# Substitutions in a nanobody against a DsrE family protein

Target, a DsrE family protein from Actinomycetes: MAHTAHGTPRTAVLFALFGAPHQNDMLLSALRLAQAVLDRGARVAFWTCGDSTHLTRTGVGGELPRNYADWDRAYPSTARVIGDLMADHPGLIDWYVCHFCAEARGAADQIPEVRTRQPFLFMNHVRAADQALVMGRF

Starting nanobody, numbered sequentially along the chain: QLQLVESGGGLVQAGGSMRLSCAASGFITNYVMGWHRQAPGKQRELVAKIAGVNEIYDDSVKGRFTISRDNTKNTVYLQMNSLKVEDTAVYYCAARSRILFVLEEYWGQGTQVTVSS

Modelled complex:
Amino acid sequence: MAHTAHGTPRTAVLFALFGAPHQNDMLLSALRLAQAVLDRGARVAFWTCGDSTHLTRTGVGGELPRNYADWDRAYPSTARVIGDLMADHPGLIDWYVCHFCAEARGAADQIPEVRTRQPFLFMNHVRAADQALVMGRF
Amino acid sequence: QLQLVESGGGLVQAGGSMRLSCAASGFITNYVMGWHRQAPGKQRELVAKIAGVNEIYDDSVKGRFTISRDNTKNTVYLQMNSLKVEDTAVYYCAARSRILFVLEEYWGQGTQVTVSS
Repeated sequence: MAHTAHGTPRTAVLFALFGAPHQNDMLLSALRLAQAVLDRGARVAFWTCGDSTHLTRTGVGGELPRNYADWDRAYPSTARVIGDLMADHPGLIDWYVCHFCAEARGAADQIPEVRTRQPFLFMNHVRAADQALVMGRF
Repeated sequence: QLQLVESGGGLVQAGGSMRLSCAASGFITNYVMGWHRQAPGKQRELVAKIAGVNEIYDDSVKGRFTISRDNTKNTVYLQMNSLKVEDTAVYYCAARSRILFVLEEYWGQGTQVTVSS
């Protein structure tokens, strides 16, 4: 695995996700684009900040609450979707969660597949990526 | 709604080879296709899966088994070489949707593989 001089793994794309993920199409779009990159055998990284740190919490479980209009169907949580994507591409996805944002928002309970990082390390991940995509609400 | 039918199982001597096939009733391109096995008294375990171009293998079968697929025939294969007695199990074909935020899985009825010493 290629690394920068600072020991950060090189990636084709970094997805930096900021803000409230549940109120827009940002997560679905980011994951679909990541899936396309991963299907070519290239490496990706994610960095989540703000409310996007909730995406990978253990506390939400694997399924969403049942929908009366579609009672017979279970829908996966964001943590389940992300975990499955990472398991389908071992060694190709690094998922980073901003430590400061997660602590400030009560999102310290993260799935074991992700890594918490101090925010000052963000630029190391940007430098390690061929392309960086910053997505969110400002 | 996707139906999966396994074939190719049977009896084989240790050190031998066998190819399993899994025919799907529809297009498989939107699924992570995989093979699982369950030996008597044991939990079902992943053997191999294919997600896009990525082939993932359980450590116990790496270098001996190869998963492949033919999207034009909607068929997934498991080539099993250098078979061992501990590979004896019922082998199941599985499909898990790659459509994000859809939790759908489909399973075949299984095919018996028996490796004799």

All structures and binding outcomes here were predicted by computation, and none was measured in an experiment.

1. Judged against the starting design, the K49G/L103F variant's predicted hold on the target was looser. In CDR2, K49 had formed a salt bridge with target D88, while L103 in CDR3 had rested on target E63, A74 and P76. The variant could not be placed reliably. Losing the charge pair was a plausible cause, but the bulkier phenylalanine may also have contributed. The starting design remained the incumbent.

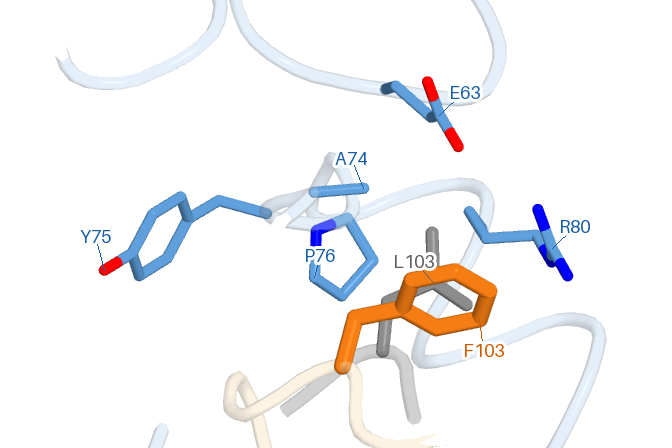
L103F beside target E63, A74, P76 and R80, with the old side chain gray, the new one orange and target residues blue. Only one of the repeated predictions is pictured each time, with dashes for its possible hydrogen bonds; the description keeps to bonds found in a majority of the models.

2. The predicted effect of N54H was that binding became neither stronger nor weaker. Histidine preserved this CDR2 position's hydrogen bond to target H89 and added contact with target L92. The extra surface apparently counted for little, and asparagine stayed.

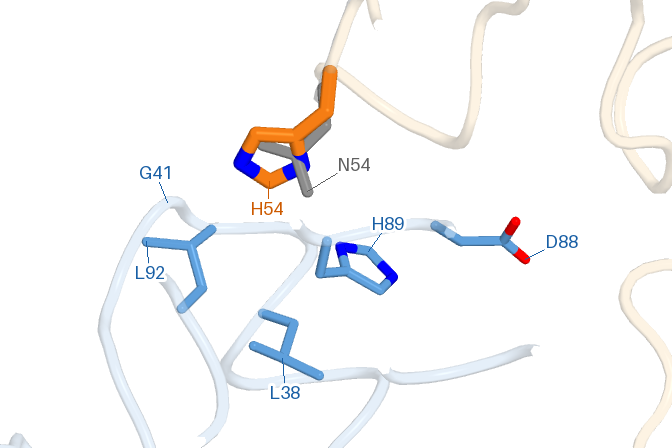
N54H near target D88, H89 and L92.

3. The L100D variant's modelled engagement with the target remained steady. In CDR3, L100 had lain against the target helix bearing L28, L31 and R32, whereas aspartate only grazed target P76 and V81. Meanwhile, binder R98 exchanged its backbone hydrogen bond to target Q35 for new hydrogen bonds to Q35 and H89, and binder N54 settled against H89. These adjustments may have offset the lost nonpolar contact. The substitution was not kept.

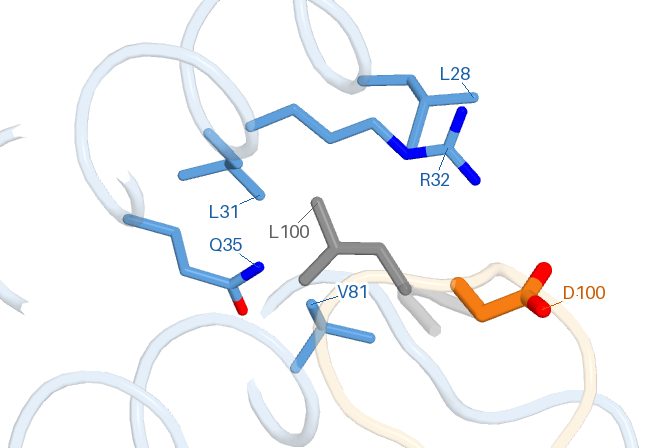
L100D near target L28, L31, R32 and V81.

4. Carrying R98L, the nanobody was predicted to bind more weakly than the incumbent. R98 in CDR3 had made a salt bridge to target D39, along with packing and a backbone hydrogen bond at target Q35. No dependable arrangement emerged for the variant, perhaps because a short, neutral leucine could not pair with the carboxylate. Arginine was retained.

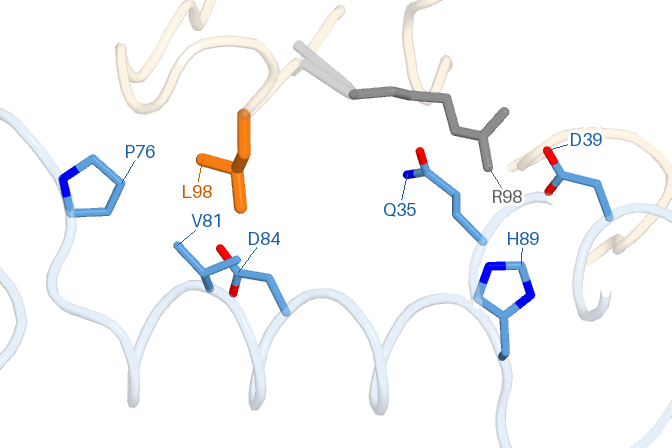
R98L laid onto the earlier design's pose, near target Q35, D39 and H89.

5. The computed binding outcome for R96P was a large loss. This CDR3 arginine had paired with target D88, and the variant's position on the target was uncertain. Proline removed the charge and, by restricting the backbone, may also have distorted the loop. The incumbent stood.

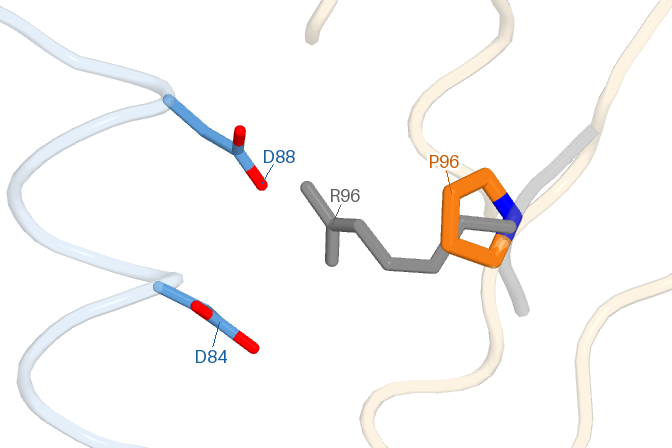
R96P near target D84 and D88.

6. With I56V, the binder was predicted to hold the target more firmly. I56 in CDR2 had touched target D88 and P90, while valine, one carbon smaller, touched only P90. Binder N54 gained packing against target H89, and binder L100 took over from R98 in packing against target Q35. The smaller side chain may have let the loops seat better, although the contacts offered no clear explanation. This variant became the incumbent.

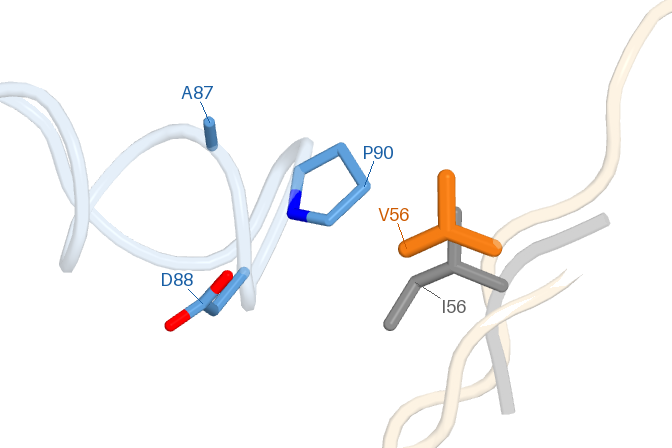
I56V near target A87, D88 and P90.

7. Against the new incumbent, the L103G variant's modelled hold was neither firmer nor looser. Leucine had covered target E63, A74, Y75 and P76, and glycine merely brushed A74 and P76. Binder V102 picked up a backbone hydrogen bond to target R73. Either that compensated or the leucine had contributed little. Glycine was not carried forward.

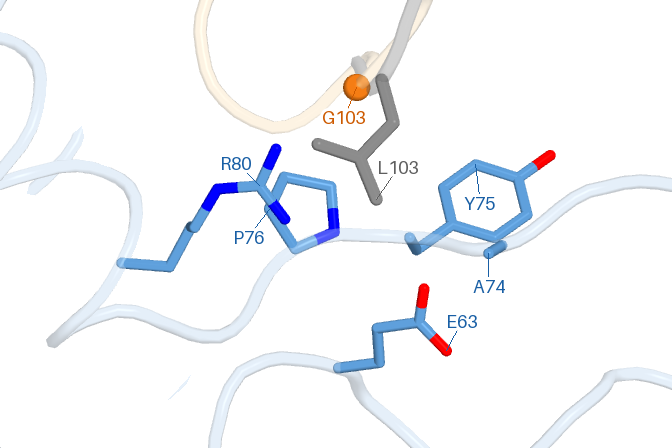
L103G near target E63, A74, Y75 and P76.

8. The expected effect of N54Q/L103E was stronger binding. The longer glutamine stayed against target H89 and also reached L92. Glutamate gave up most of the leucine's packing but kept target P76 and formed a salt bridge with target R80. Since histidine at binder position 54 had also reached L92 without benefit, the charge pair seemed the likelier explanation, but neither substitution was tested alone. Both entered the incumbent.

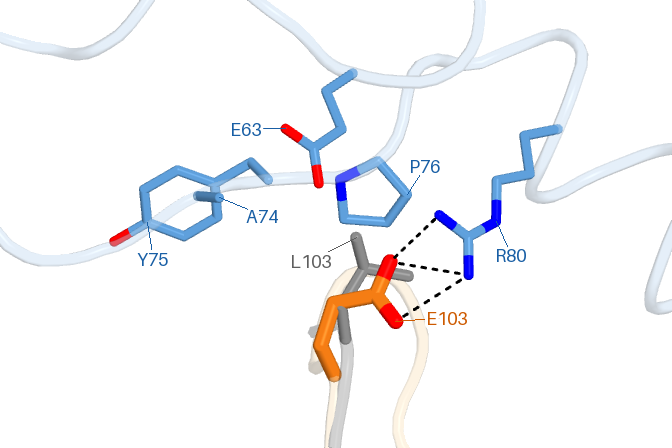
L103E near target E63, P76 and R80.

9. The V53I variant's predicted engagement with the target intensified. Both side chains at this CDR2 position leaned on target D39, so the contacts did not explain the gain. Isoleucine's extra carbon may simply have fitted the same surface more closely. The substitution was kept.

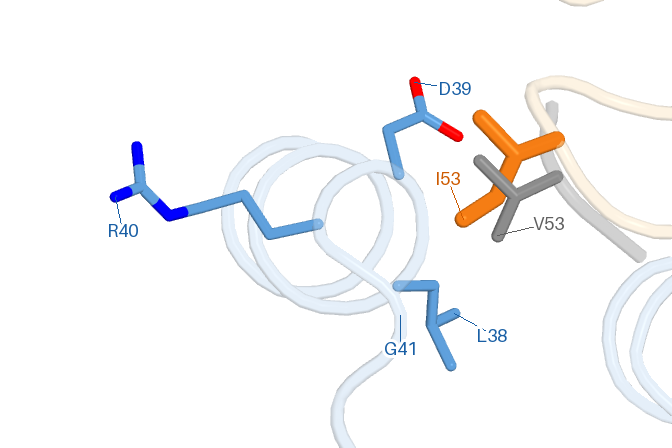
V53I near target L38, D39, R40 and G41.

10. Carrying F101I, the nanobody was computed to be a weaker binder than the incumbent. The CDR3 phenylalanine had occupied a largely nonpolar patch formed by target L27, L28, T78 and V81, whereas isoleucine met only L28 and Y75. Nearby, binder R98 lost its backbone hydrogen bond to target Q35, binder L100 left target R32 and Q35, and binder E103 approached the like-charged target D84. The ring therefore seemed to position much of the loop, and it was retained.

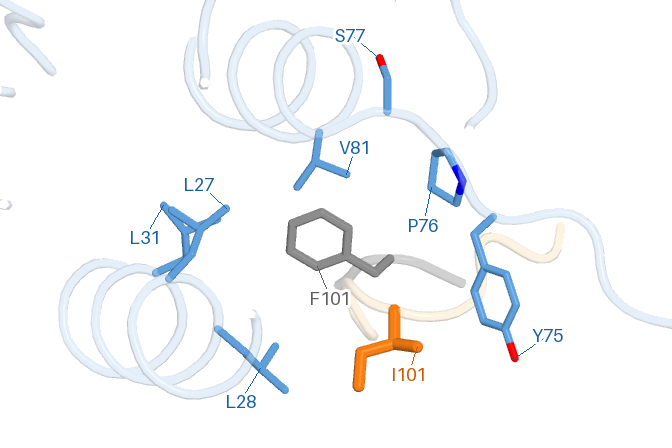
F101I near target L27, L28, Y75 and V81.

11. For V32N, the predicted binding outcome was a wash. V32 in CDR1 had scarcely reached target D88, and asparagine hydrogen-bonded to it, but binder R96 lost its salt bridge to the same carboxylate. Binder K49 and I53 added packing against target D88 and G41, respectively, and binder E103 no longer sat close to the acidic target E63. The gains and the loss may have cancelled, and valine stayed.

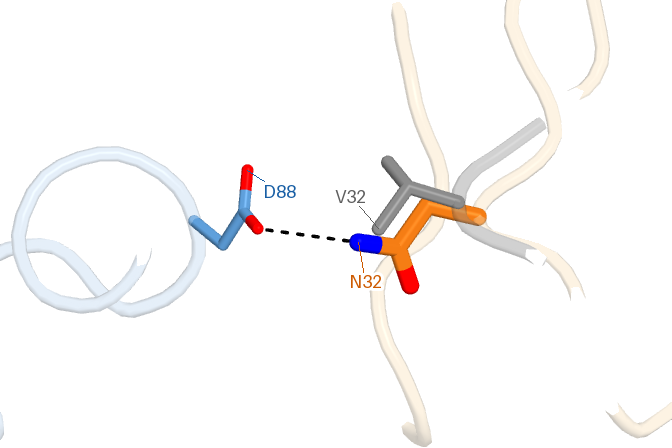
V32N beside target D88.

12. With L100P, the modelled binder held the target more firmly. Proline preserved the leucine's contacts with target L28, L31 and R32 while giving up Q35 and V81. A gain from less contact, together with the earlier tolerance of aspartate, suggested that loop shape mattered more here than nonpolar bulk. Proline may have stiffened CDR3 in a suitable conformation, and it joined the incumbent.

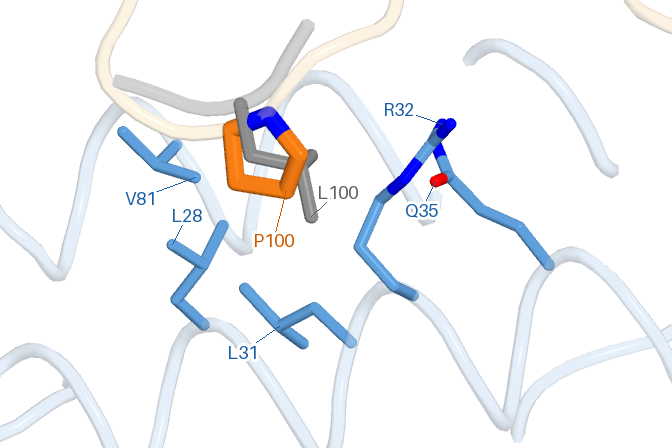
L100P near target L28, L31, R32, Q35 and V81.

13. Relative to the incumbent, the G52R/V56I variant's predicted hold was looser. In CDR2, arginine lay against target D39, which glycine had hardly touched, but formed no salt bridge. Isoleucine again contacted target D88 as well as P90. Binder A51 lost its contact with D88, and binder R98 came near the positively charged target R32. Undoing the valine from trial 6 plausibly contributed, while the arginine's share could not be separated. Neither substitution was kept.

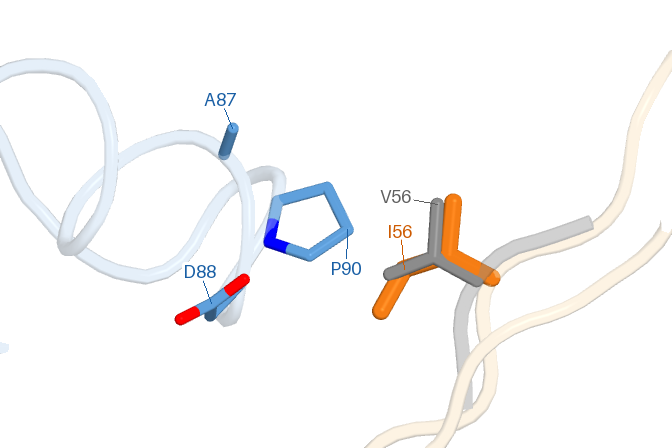
V56I near target A87, D88 and P90.

14. The computed effect of F101I, now beside binder P100, was much weaker binding. Phenylalanine had sat against target L27, T78 and V81, whereas isoleucine only skimmed L28, Y75 and P76. Renewed packing of binder R98 against target Q35 did not make up the difference. The penalty exceeded that in trial 10, perhaps because a stiffer loop was less able to adapt. The incumbent was unchanged.

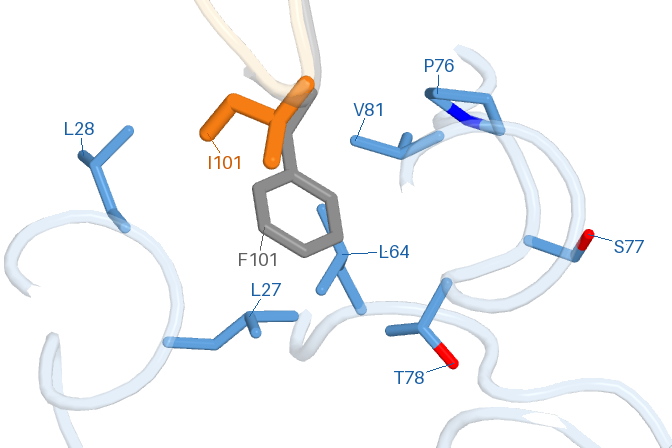
F101I near target L27, L28, P76, T78 and V81.

15. The F101W variant's predicted engagement faded sharply. Phenylalanine's fit against target L27, T78 and V81 gave way to a complex too uncertain to interpret. Tryptophan may have been too large for the site, which, alongside the isoleucine results, suggested a need for a particular size and shape. Phenylalanine stayed.

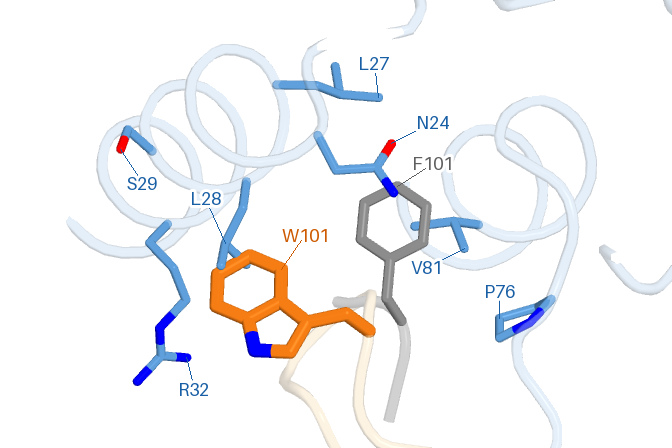
F101W laid onto the earlier design's pose, near target L27, L28, P76 and V81.

16. Carrying R96N/F101Q, the nanobody was expected to be a far weaker binder than the incumbent. Neutral amides replaced both the arginine paired with target D88 and the ring seated on target L27, T78 and V81, and no trustworthy placement was obtained. Both positions had been sensitive to other substitutions, so either or both could have been responsible. The pair was not adopted.

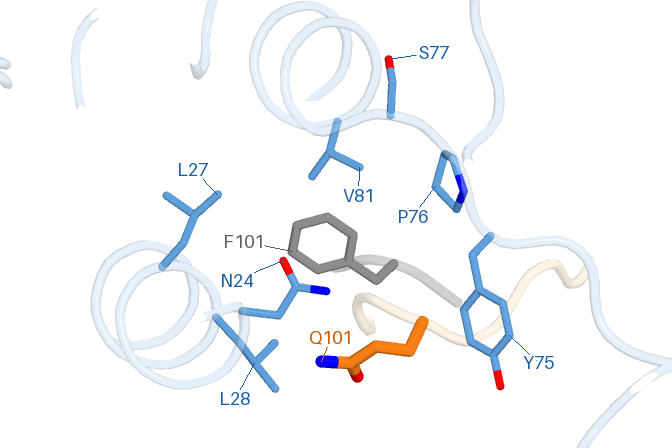
F101Q laid onto the earlier design's pose, near target L27, L28, Y75 and V81.

The best design overall carried V53I/N54Q/I56V/L100P/L103E. It was predicted to bind far better than the starting nanobody, with moderate confidence in the modelled interface.

Final sequence: QLQLVESGGGLVQAGGSMRLSCAASGFITNYVMGWHRQAPGKQRELVAKIAGIQEVYDDSVKGRFTISRDNTKNTVYLQMNSLKVEDTAVYYCAARSRIPFVEEEYWGQGTQVTVSS

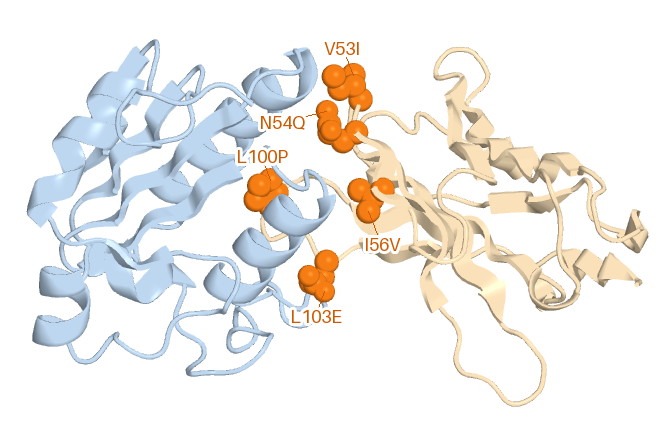
The whole final complex, with the target pale blue, the binder pale orange and the side chains that differ from the start as orange spheres.

The predictions favored a binder that combined a well-fitted aromatic ring with complementary charges. In CDR3, phenylalanine at 101 suited target L27, T78 and V81 better than either isoleucine or tryptophan. Binder K49 and R96 supplied positive charge to target D88, and binder R98 did the same for target D39. Around these anchors, the predictions preferred proline at 100 against the target helix, isoleucine at 53 against target D39 and the smaller valine at 56 against target P90. Glutamine at 54, by target H89 and L92, and glutamate at 103, facing target R80, were favored as a pair.

The substitutions to avoid were those that replaced binder F101 or removed the basic side chains at 96 and 98, and probably at 49, which was only changed alongside another position. Added contact alone, as with N54H or V32N, was not enough to improve predicted binding.